# Antibody substitutions at a Nocardioides oxidoreductase dimerisation domain

The binder, an antibody Fv, covers a patch of strands and loops where small hydrophobic side chains lie among charged ones. The target is a Nocardioides protein containing a molybdenum cofactor oxidoreductase dimerisation domain. All structures and effects on binding reported here come from computation, not experiment.

Target sequence: MMTDAGLPQPSGCQPLDPRVAIDTAVEAREGRMCVLRGTACVHDATVAIVEVSTDGGESWHEATLTGPNEPAGPVEWEHPWVPEAPGVHTLLARATDSRGRRHDVGRDRLRVSRA

Starting design: VH: DVQLQESGPSLVKPSQTLSLTCSVTGDSITNNDWSWIRKFPGNRLEYMGYVSKNGGTEYNPSLKSRISITRDTSKNQYYLDLNSVTTEDTATYYCANGPLKYWGQGTLVTVSA VL: DIVLTQSPATLSVTPGNSVSLSCRASQSIGYGLHWYQQKSHESPRLLIKFADIRESGIPSRFSGSGSGTDFTLSINSVETEDFGMYFCQQVYEDIYTFGGGTKLEIK

Structure prediction before any mutation:
């Protein structure tokens, strides 16, 4: 949603609302590599690690941070993944910042098509 | 594959300046922060400070009046200068990247008359 | 300054047994703690980052736990190559500090 003046919102995160977000506008098929992407944004520190779970939090894997990494700005990440089953998967992502603070988990769902 | 190597004198006299070089291969020094750490006899480690990827510096307050960390991006090297040394500065000196994942092999510097 | 207190100072263990090493911070540092191993005549080796994330290439017998002020490094089934010094280090502040170390030695 644009502002009330119709101007695009600035990039970056809100001061009281650090976020880890997962981009689910991606097609996923059983047995085929899918690159999961998203952002993380924290204040007063850089993002040190983003971890991604494709199994509802049972296991976590370190994502690759891509692009700029500055406090209060969106830090992009990616994680290659080969889904092993069709159906709806719960995706989780979490960030640990450079000071060791661990931030709230981003959550979304992704349908994986049958091979 | 980042590699760091310290070089410089192994013996320095009291009141002189201890000067060390860290040579970095496998990455440009403009892509990371770069640190100096020392280990005293008796296994005590001390973080001395760093130069950031943007060229700024931060120093351990205990050393702030005596320490300078600089870099030469054209040589892919960074440097430690520690002024007015005493025998209490005898230690093994390490260079390392900002997260302290990649370390040099360390160089023993003895301060002795 | 954030003070890190490691205990015990020395830990004697028979290979094959498991051990736990303690690091206690003087203030809360979240997950901002790293663990290093340093063997004789070697530079420190990063084992665990951010309290509980194993560095790539580190054997699974090493694990970390804790947050805030109390942190533990666990080594399951200690092997002979594991003997040496272990240090914790905080990254909560820009000027890092280290614990005094735990010496792991053969019993």
């Amino acid at each position: 949603m644009m502002t009330d003046a119709g101007l695009p919102q600035p990039s970056g995160c809100q001061p009281l609302d650090p976020r880890v977000a997962i981009d689910t506008a991606v097609e996923a098929r059983e047995g085929r590599m899918c690159v999961l992407r998203g952002t993380a944004c924290v204040h007063d520190a850089t993002v040190a690690i983003v971890e991604v779970s494709t199994d509802g939090g049972e296991s976590w894997h370190e994502a690759t941070l891509t692009g700029p990494n500055e406090p209060a700005g969106p830090v992009e990440w990616e994680h290659p993944w080969v889904p092993e089953a069709p159906g709806v998967h719960t995706l989780l992502a979490r960030a640990t910042d450079s000071r060791g603070r661990r931030h709230d988990v981003g959550r979304d769902r992704l349908r994986v098509s049958r091979a | 594959d980042v590699q760091l190597q310290e070089s410089g004198p192994s013996l320095v006299k009291p009141s002189q300046t201890l000067s060390l070089t860290c040579s970095v291969t496998g990455d440009s020094i403009t892509n990371n922060d770069w640190s100096w750490i020392r280990k005293f006899p008796g296994n005590r480690l001390e973080y001395m400070g760093y130069v950031s990827k943007n060229g700024g510096t931060e120093y351990n307050p205990s050393l702030k009046s005596r320490i300078s960390i600089t870099r030469d991006t054209s040589k892919n090297q960074y440097y430690l200068d520690l002024n007015s040394v005493t025998t209490e500065d005898t230690a093994t000196y390490y260079c390392a990247n900002g997260p302290l994942k990649y370390w040099g092999q360390g160089t023993l510097v003895t301060v002795s008359a | 300054d954030i003070v890190l207190t490691q205990s015990p100072a020395t830990l004697s263990v028979t290979p094959g047994n498991s051990v736990s090493l303690s690091c206690r911070a003087s203030q809360s540092i979240g997950y901002g703690l790293h663990w290093y191993q340093q063997k004789s005549h070697e530079s420190p080796r990063l084992l665990i980052k951010f309290a509980d994330i194993r560095e790539s290439g580190i054997p699974s017998r090493f694990s970390g736990s804790g947050s805030g002020t109390d942190f533990t490094l666990s080594i399951n089934s200690v092997e002979t190559e594991d003997f040496g010094m272990y240090f914790c280090q905080q990254v909560y502040e820009d000027i890092y500090t280290f614990g005094g170390g735990t010496k792991l030695e053969i019993k």

Numbering is sequential along each chain. HC and LC mark the binder's heavy and light chains, and unmarked contact partners belong to the target. The starting design, which is the first lead, binds in the model through its light chain.

## LC D52L + Y92Q

LC D52, in CDR-L2, forms a salt bridge with target R102. LC Y92, in CDR-L3, rests against R99 and hydrogen-bonds to it through its own backbone. Carrying both substitutions, the binder is predicted to be far weaker than the current lead. No reliable pose emerges, so the lost charge and lost ring are only suspects.

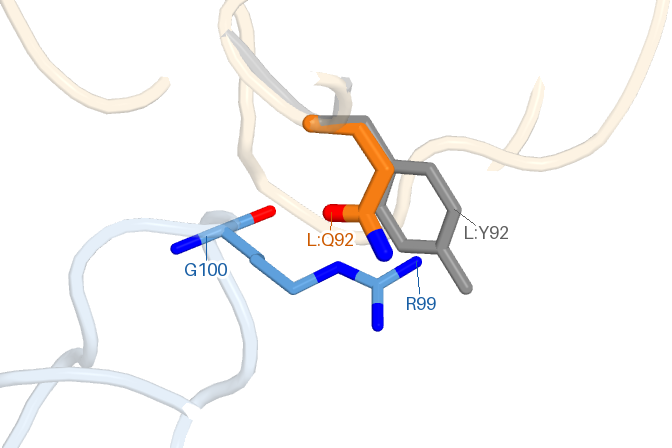
LC Y92Q overlaid on the earlier pose near target R99 and G100, with the old side chain gray, the new one orange and the target blue. The close-ups each come from a single predicted structure, whose polar contacts are dashed; the text goes by what most predictions agree on, which may be fewer bonds.

## LC K49S + D52G + Y92L

Framework residue LC K49 lies against target I49 and pairs with E62, while LC D52 and Y92 engage R102 and R99. This variant's computed binding is much weaker than the lead's. Its placement is uncertain, but removing both salt bridges along with the ring is plausibly costly.

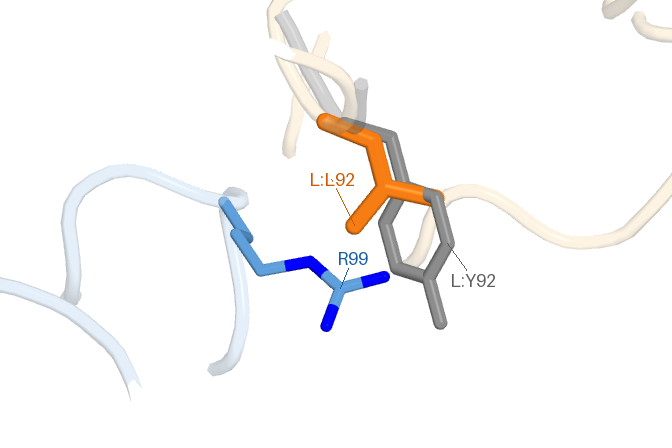
LC Y92L overlaid on the earlier pose near target R99.

## LC Y31Q + K49P + V91T

LC Y31, in CDR-L1, leans on target R102 and shares a backbone hydrogen bond with G100. LC K49 meets I49 and E62, and LC V91 grazes S98 and R99. Following these substitutions, the complex shows severely impaired predicted binding. The pose is unresolved; proline may distort the framework leading into CDR-L2.

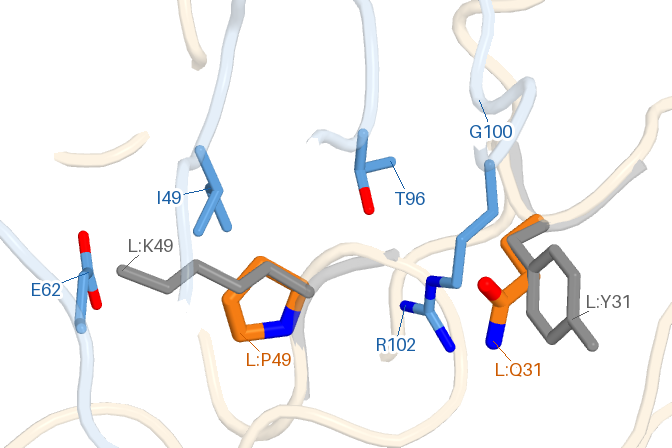
LC Y31Q and K49P overlaid on the earlier pose near target I49, E62 and R102.

## LC Y31F + F50I + Y92P

LC F50, in CDR-L2, nestles against target A48, I49, T96 and G100, while LC Y31 and Y92 contact R102 and R99. The trio is predicted to bind far more loosely than the current lead. No dependable structure results. Phenylalanine keeps a ring, so the other substitutions seem likelier causes.

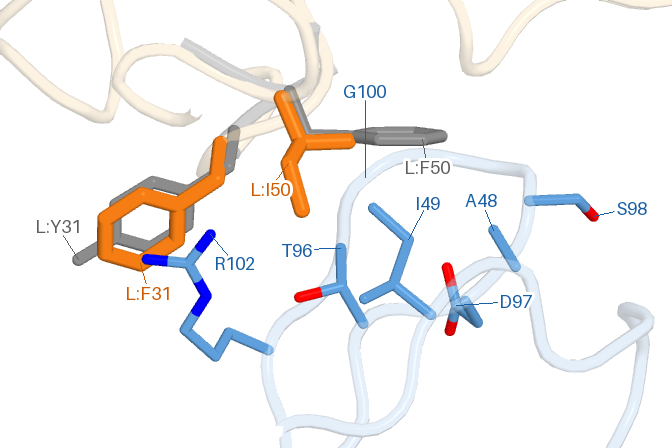
LC F50I and Y31F overlaid on the earlier pose near target A48, I49, T96 and R102.

## LC Y31N + D52E

Both original residues contact target R102, LC Y31 by packing and LC D52 by charge. In this variant, the binder's modelled hold is much weaker. The pose is uncertain, but keeping an acid at LC 52 is evidently not enough when the tyrosine goes.

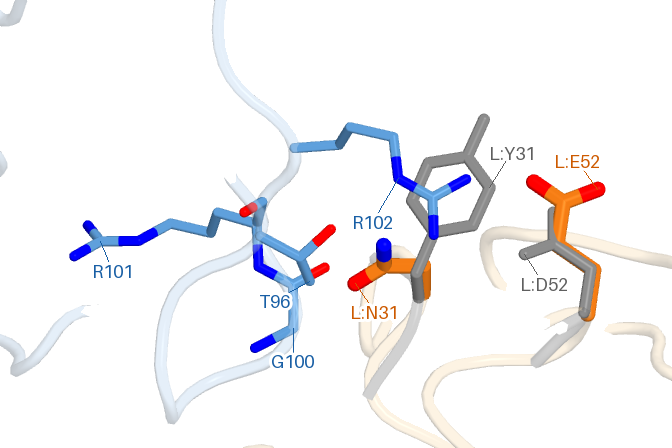
LC Y31N and D52E overlaid on the earlier pose near target G100 and R102.

## LC V91Q + Y92S

LC V91 only brushes target S98 and R99, whereas LC Y92 lies against R99. Applied to the current lead, the pair strongly disfavors predicted binding. Without a trustworthy pose, crowding by glutamine cannot be separated from loss of the ring.

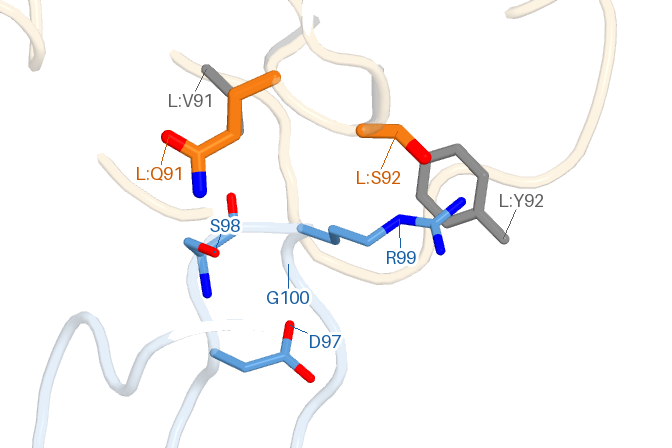
LC Y92S and V91Q overlaid on the earlier pose near target S98 and R99.

## LC I53K + V91T

LC I53, in CDR-L2, touches target I49, and LC V91 skirts S98 and R99. With these substitutions, the binder is predicted to be stronger, and it becomes the current lead.

LC K53 keeps the I49 contact and adds a salt bridge with E51. LC T91, valine-sized but bearing a hydroxyl, hydrogen-bonds to the S98 backbone. Elsewhere, HC K53 pairs with E70, LC D94 pairs with R99 and LC Y92 reaches R101, while LC K49 leaves I49 and E62 and LC F50 leaves T96. The new polar contacts probably outweigh these losses.

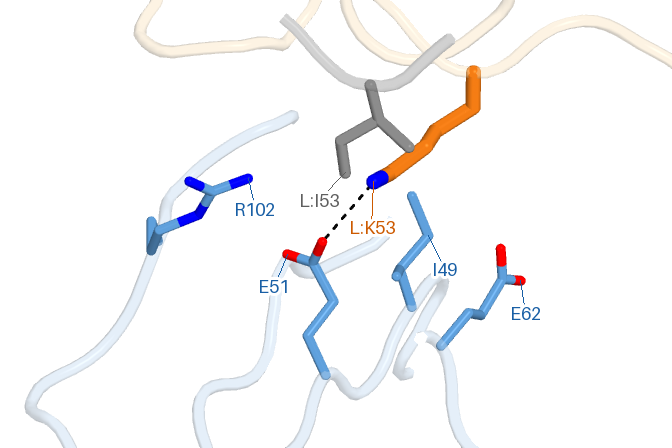
LC I53K with target I49, E51, E62 and R102.

## LC G30D + E93Y

LC G30, in CDR-L1, scarcely reaches target G100, and LC E93, in CDR-L3, scarcely reaches R99. This variant's computed binding is stronger than the lead's, and both substitutions are carried forward.

LC D30 packs against R101 and hydrogen-bonds to the R102 backbone, while LC Y93 stays marginal. LC T91 trades its S98 bond for contact with R99. An acid suits this arginine-rich loop and may explain the gain, though it is not tested alone.

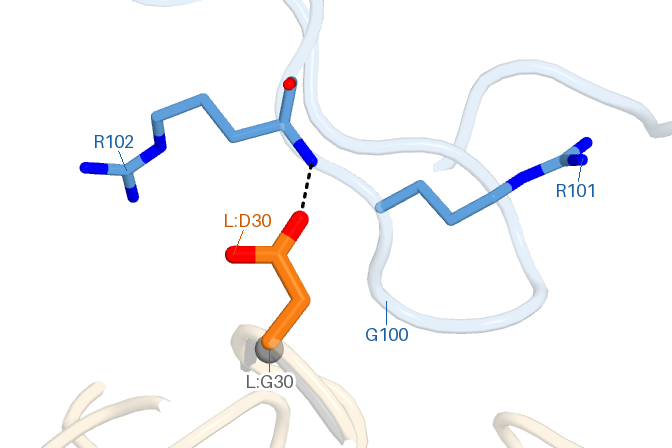
LC G30D with target G100, R101 and R102.

## LC Y92S + Y96H

LC Y92 now hydrogen-bonds with target R99 and rests on R101; LC Y96, also in CDR-L3, has no stable target contact. After these substitutions, the complex shows greatly impaired predicted binding.

The pose shifts. LC S92 still bonds to R99 but loses R101, and LC D30 and T91 lose their bonds to the target backbone. Salt bridges from LC K49 and D52 return, but LC K53 approaches the like-charged R94. The ring may help seat the loop, although LC Y96H could act indirectly.

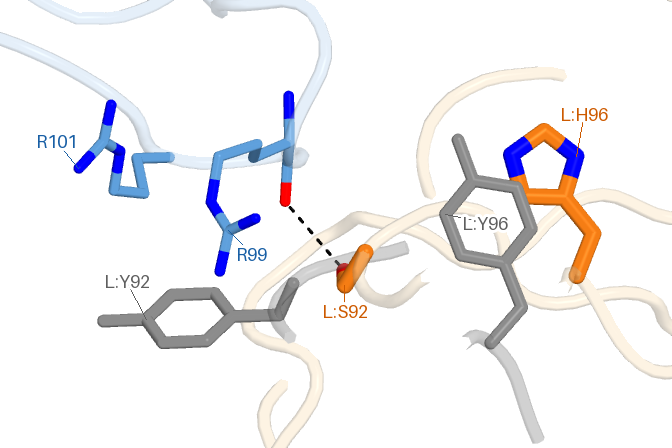
LC Y92S and Y96H with target R99 and R101.

## LC D30H + T91Q + Y92D

LC D30 and T91 bond to the target backbone at R102 and R99, and LC Y92 contacts R99 and R101. This combination is expected to bind far more loosely than the current lead. No credible pose is found, perhaps because all three grips on the loop change together.

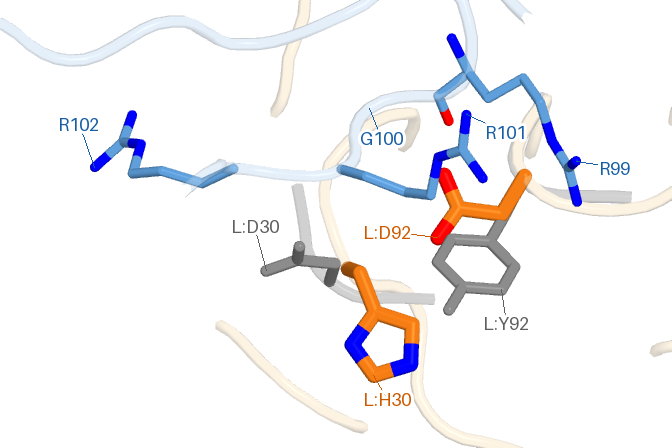
LC D30H and Y92D overlaid on the earlier pose near target R99, R101 and R102.

## LC G32K + F50L + T91P

LC G32, in CDR-L1, skims target R99 and G100. LC F50 now covers A48, I49, T96, S98 and G100, and LC T91 binds R99. In this variant, the predicted hold is much weaker. The pose is undetermined, but lysine would add bulk and positive charge beside an arginine, and proline lacks threonine's hydroxyl.

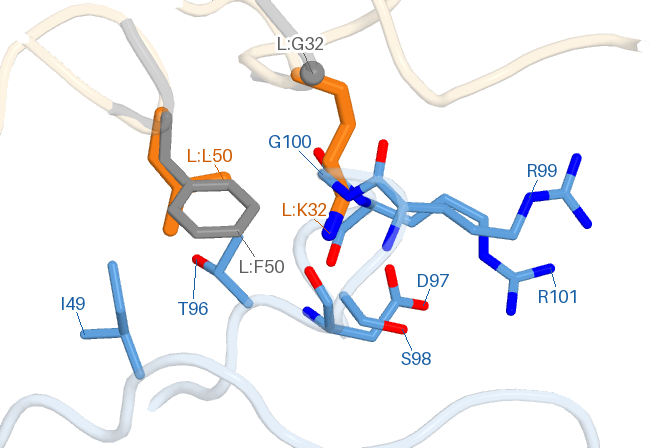
LC F50L and G32K overlaid on the earlier pose near target I49, T96 and R99.

## LC D52Y + K53I + Y93R

LC D52 has no persistent target contact in the current lead. LC K53 meets I49 and E51, and LC Y93 grazes R99. Together, the substitutions favor predicted binding, and the variant takes over as lead.

LC Y52 packs against E51 and hydrogen-bonds to both E51 and R102, as a hydroxyl can both donate and accept. The restored LC I53 keeps I49 but gives up the salt bridge, and LC R93 makes no lasting contact. Tyrosine is the likeliest contributor, though not isolated.

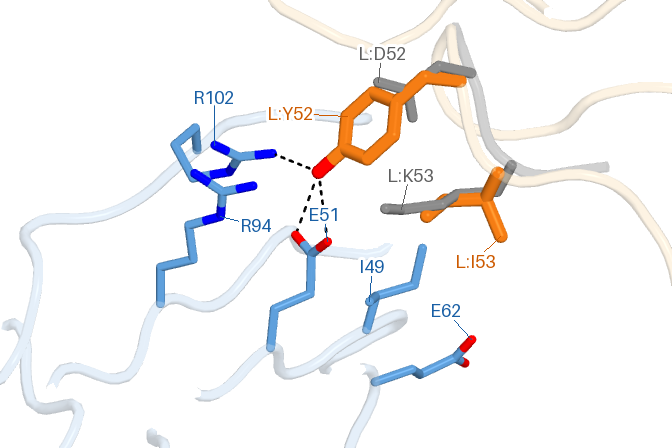
LC K53I and D52Y with target I49, E51 and R102.

## LC D30Y + Y52H

LC D30 engages target R101 and R102, and LC Y52 links E51 with R102. Carrying this pair, the binder is predicted to be far weaker than the current lead.

LC Y30 keeps R101 but loses the backbone bond, and the shorter LC H52 holds R102 without E51. LC K49 regains I49 and E62, and LC Y92 settles against R99, but LC F50 loses S98 and LC T91 its R99 bond. The missing hydrogen bonds probably matter.

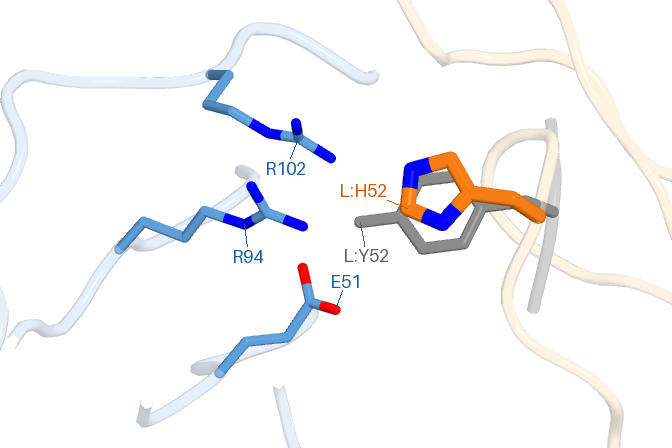
LC Y52H with target E51, R94 and R102.

## HC N54S + LC Y52D + LC Y92S

HC N54, in CDR-H2, has no regular target contact. LC Y52 spans E51 and R102, and LC Y92 meets R99 and R101. This variant's computed binding is weaker than the lead's.

HC S54 stays uninvolved, LC D52 pairs with R102, and LC S92 hardly reaches R99. LC K49 recovers its contacts and LC F50 swaps S98 for a bond to R102, while HC K53 loses E70 and LC D30 its backbone bond. The restored salt bridges apparently cannot compensate for two missing tyrosines.

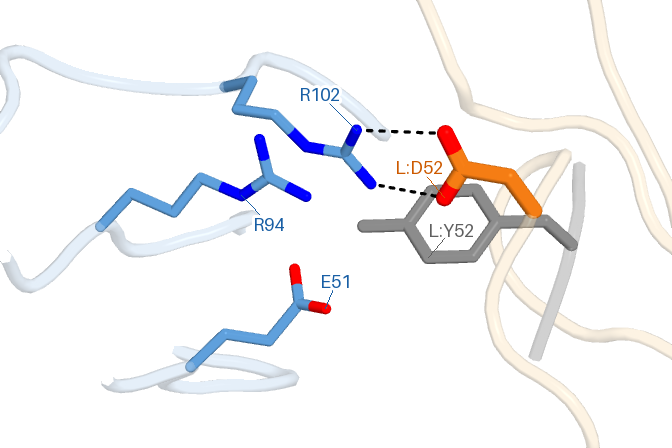
LC Y52D with target E51, R94 and R102.

## HC K53Y + LC F50S

HC K53, in CDR-H2, pairs with target E70, and LC F50 covers the patch around I49 and T96. Following these substitutions, predicted binding is severely impaired. No convincing pose remains, possibly because a salt bridge and the central hydrophobic contact go together.

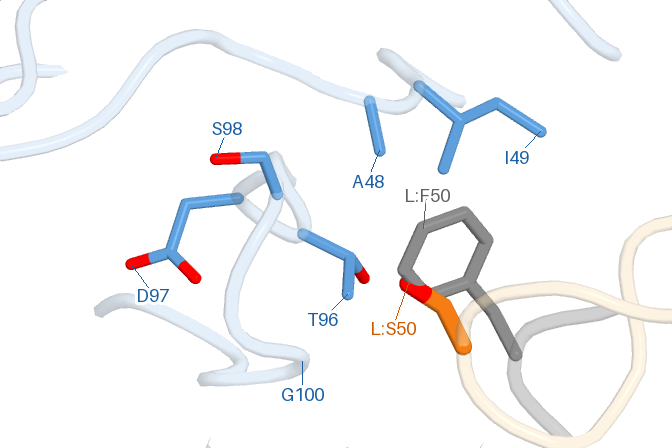
LC F50S with target A48, I49, T96 and G100.

## LC D30E + G32N + I53S

LC D30 holds target R101 and R102, LC G32 lies just off R99 and G100, and LC I53 touches I49. The variant is expected to bind far more loosely than the current lead. Its pose is unclear; larger CDR-L1 residues may crowd the loop, and serine offers I49 little packing.

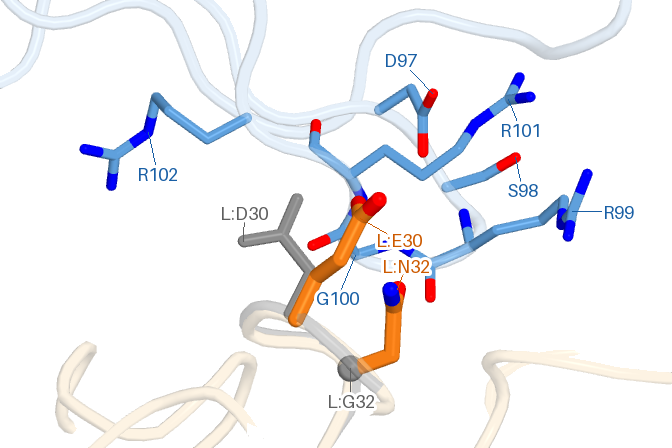
LC D30E and G32N overlaid on the earlier pose near target R99, G100, R101 and R102.

## LC D30T + F50L

LC D30 bonds to the target R102 backbone, and LC F50 spreads from A48 and I49 to the loop. In this variant, the modelled hold is much weaker.

LC T30 keeps R101 and bonds to the G100 and R101 backbone, and LC T91 switches its bond from R99 to S98. LC L50 reaches only I49 and T96. Leucine probably covers this patch less well than a flat ring, though the lost acid may contribute.

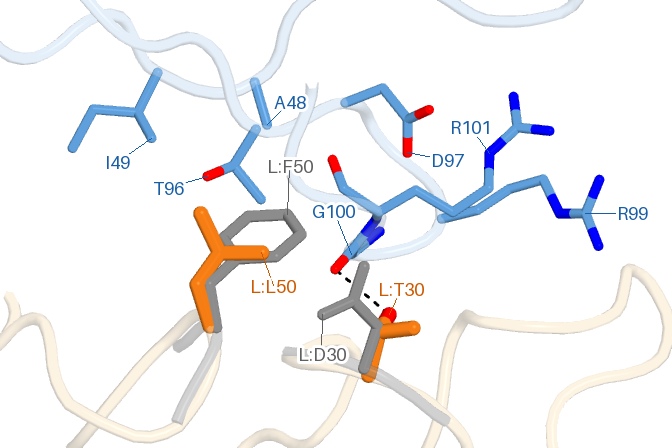
LC F50L and D30T with target I49, T96, G100 and R101.

## What this target wants

The best design comes from the LC D52Y + K53I + Y93R trial and differs from the start by LC G30D + D52Y + V91T + E93R. It is predicted to bind far better, with a confidently modelled interface.

Final design: VH: DVQLQESGPSLVKPSQTLSLTCSVTGDSITNNDWSWIRKFPGNRLEYMGYVSKNGGTEYNPSLKSRISITRDTSKNQYYLDLNSVTTEDTATYYCANGPLKYWGQGTLVTVSA VL: DIVLTQSPATLSVTPGNSVSLSCRASQSIDYGLHWYQQKSHESPRLLIKFAYIRESGIPSRFSGSGSGTDFTLSINSVETEDFGMYFCQQTYRDIYTFGGGTKLEIK

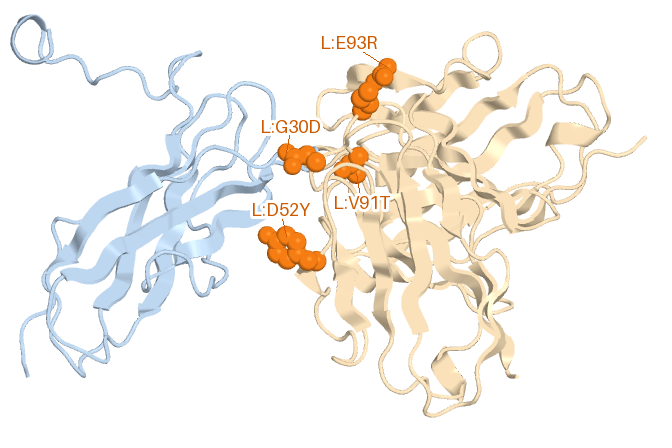
The final complex, with the target pale blue, the binder pale orange and side chains that differ from the start as orange spheres.

No substitution is tested alone, so these preferences are inferred. The predictions favor a light chain that grips target loop S98–R102, with aspartate at LC 30 and threonine at LC 91 bonding to its backbone, and tyrosines at LC 31 and 92 against its arginines. On the neighboring strands, they favor phenylalanine at LC 50 over A48, I49 and T96, and tyrosine at LC 52 linking E51 to R102. Isoleucine or lysine at LC 53 can cover I49, and HC K53 supplies a positive partner for E70.

The predictions disfavor replacing LC Y31, F50 or Y92, enlarging LC G32, putting glutamine at LC 91, or introducing proline at the interface. Extra salt bridges alone do not secure better predicted binding when aromatic packing and backbone hydrogen bonds are lost.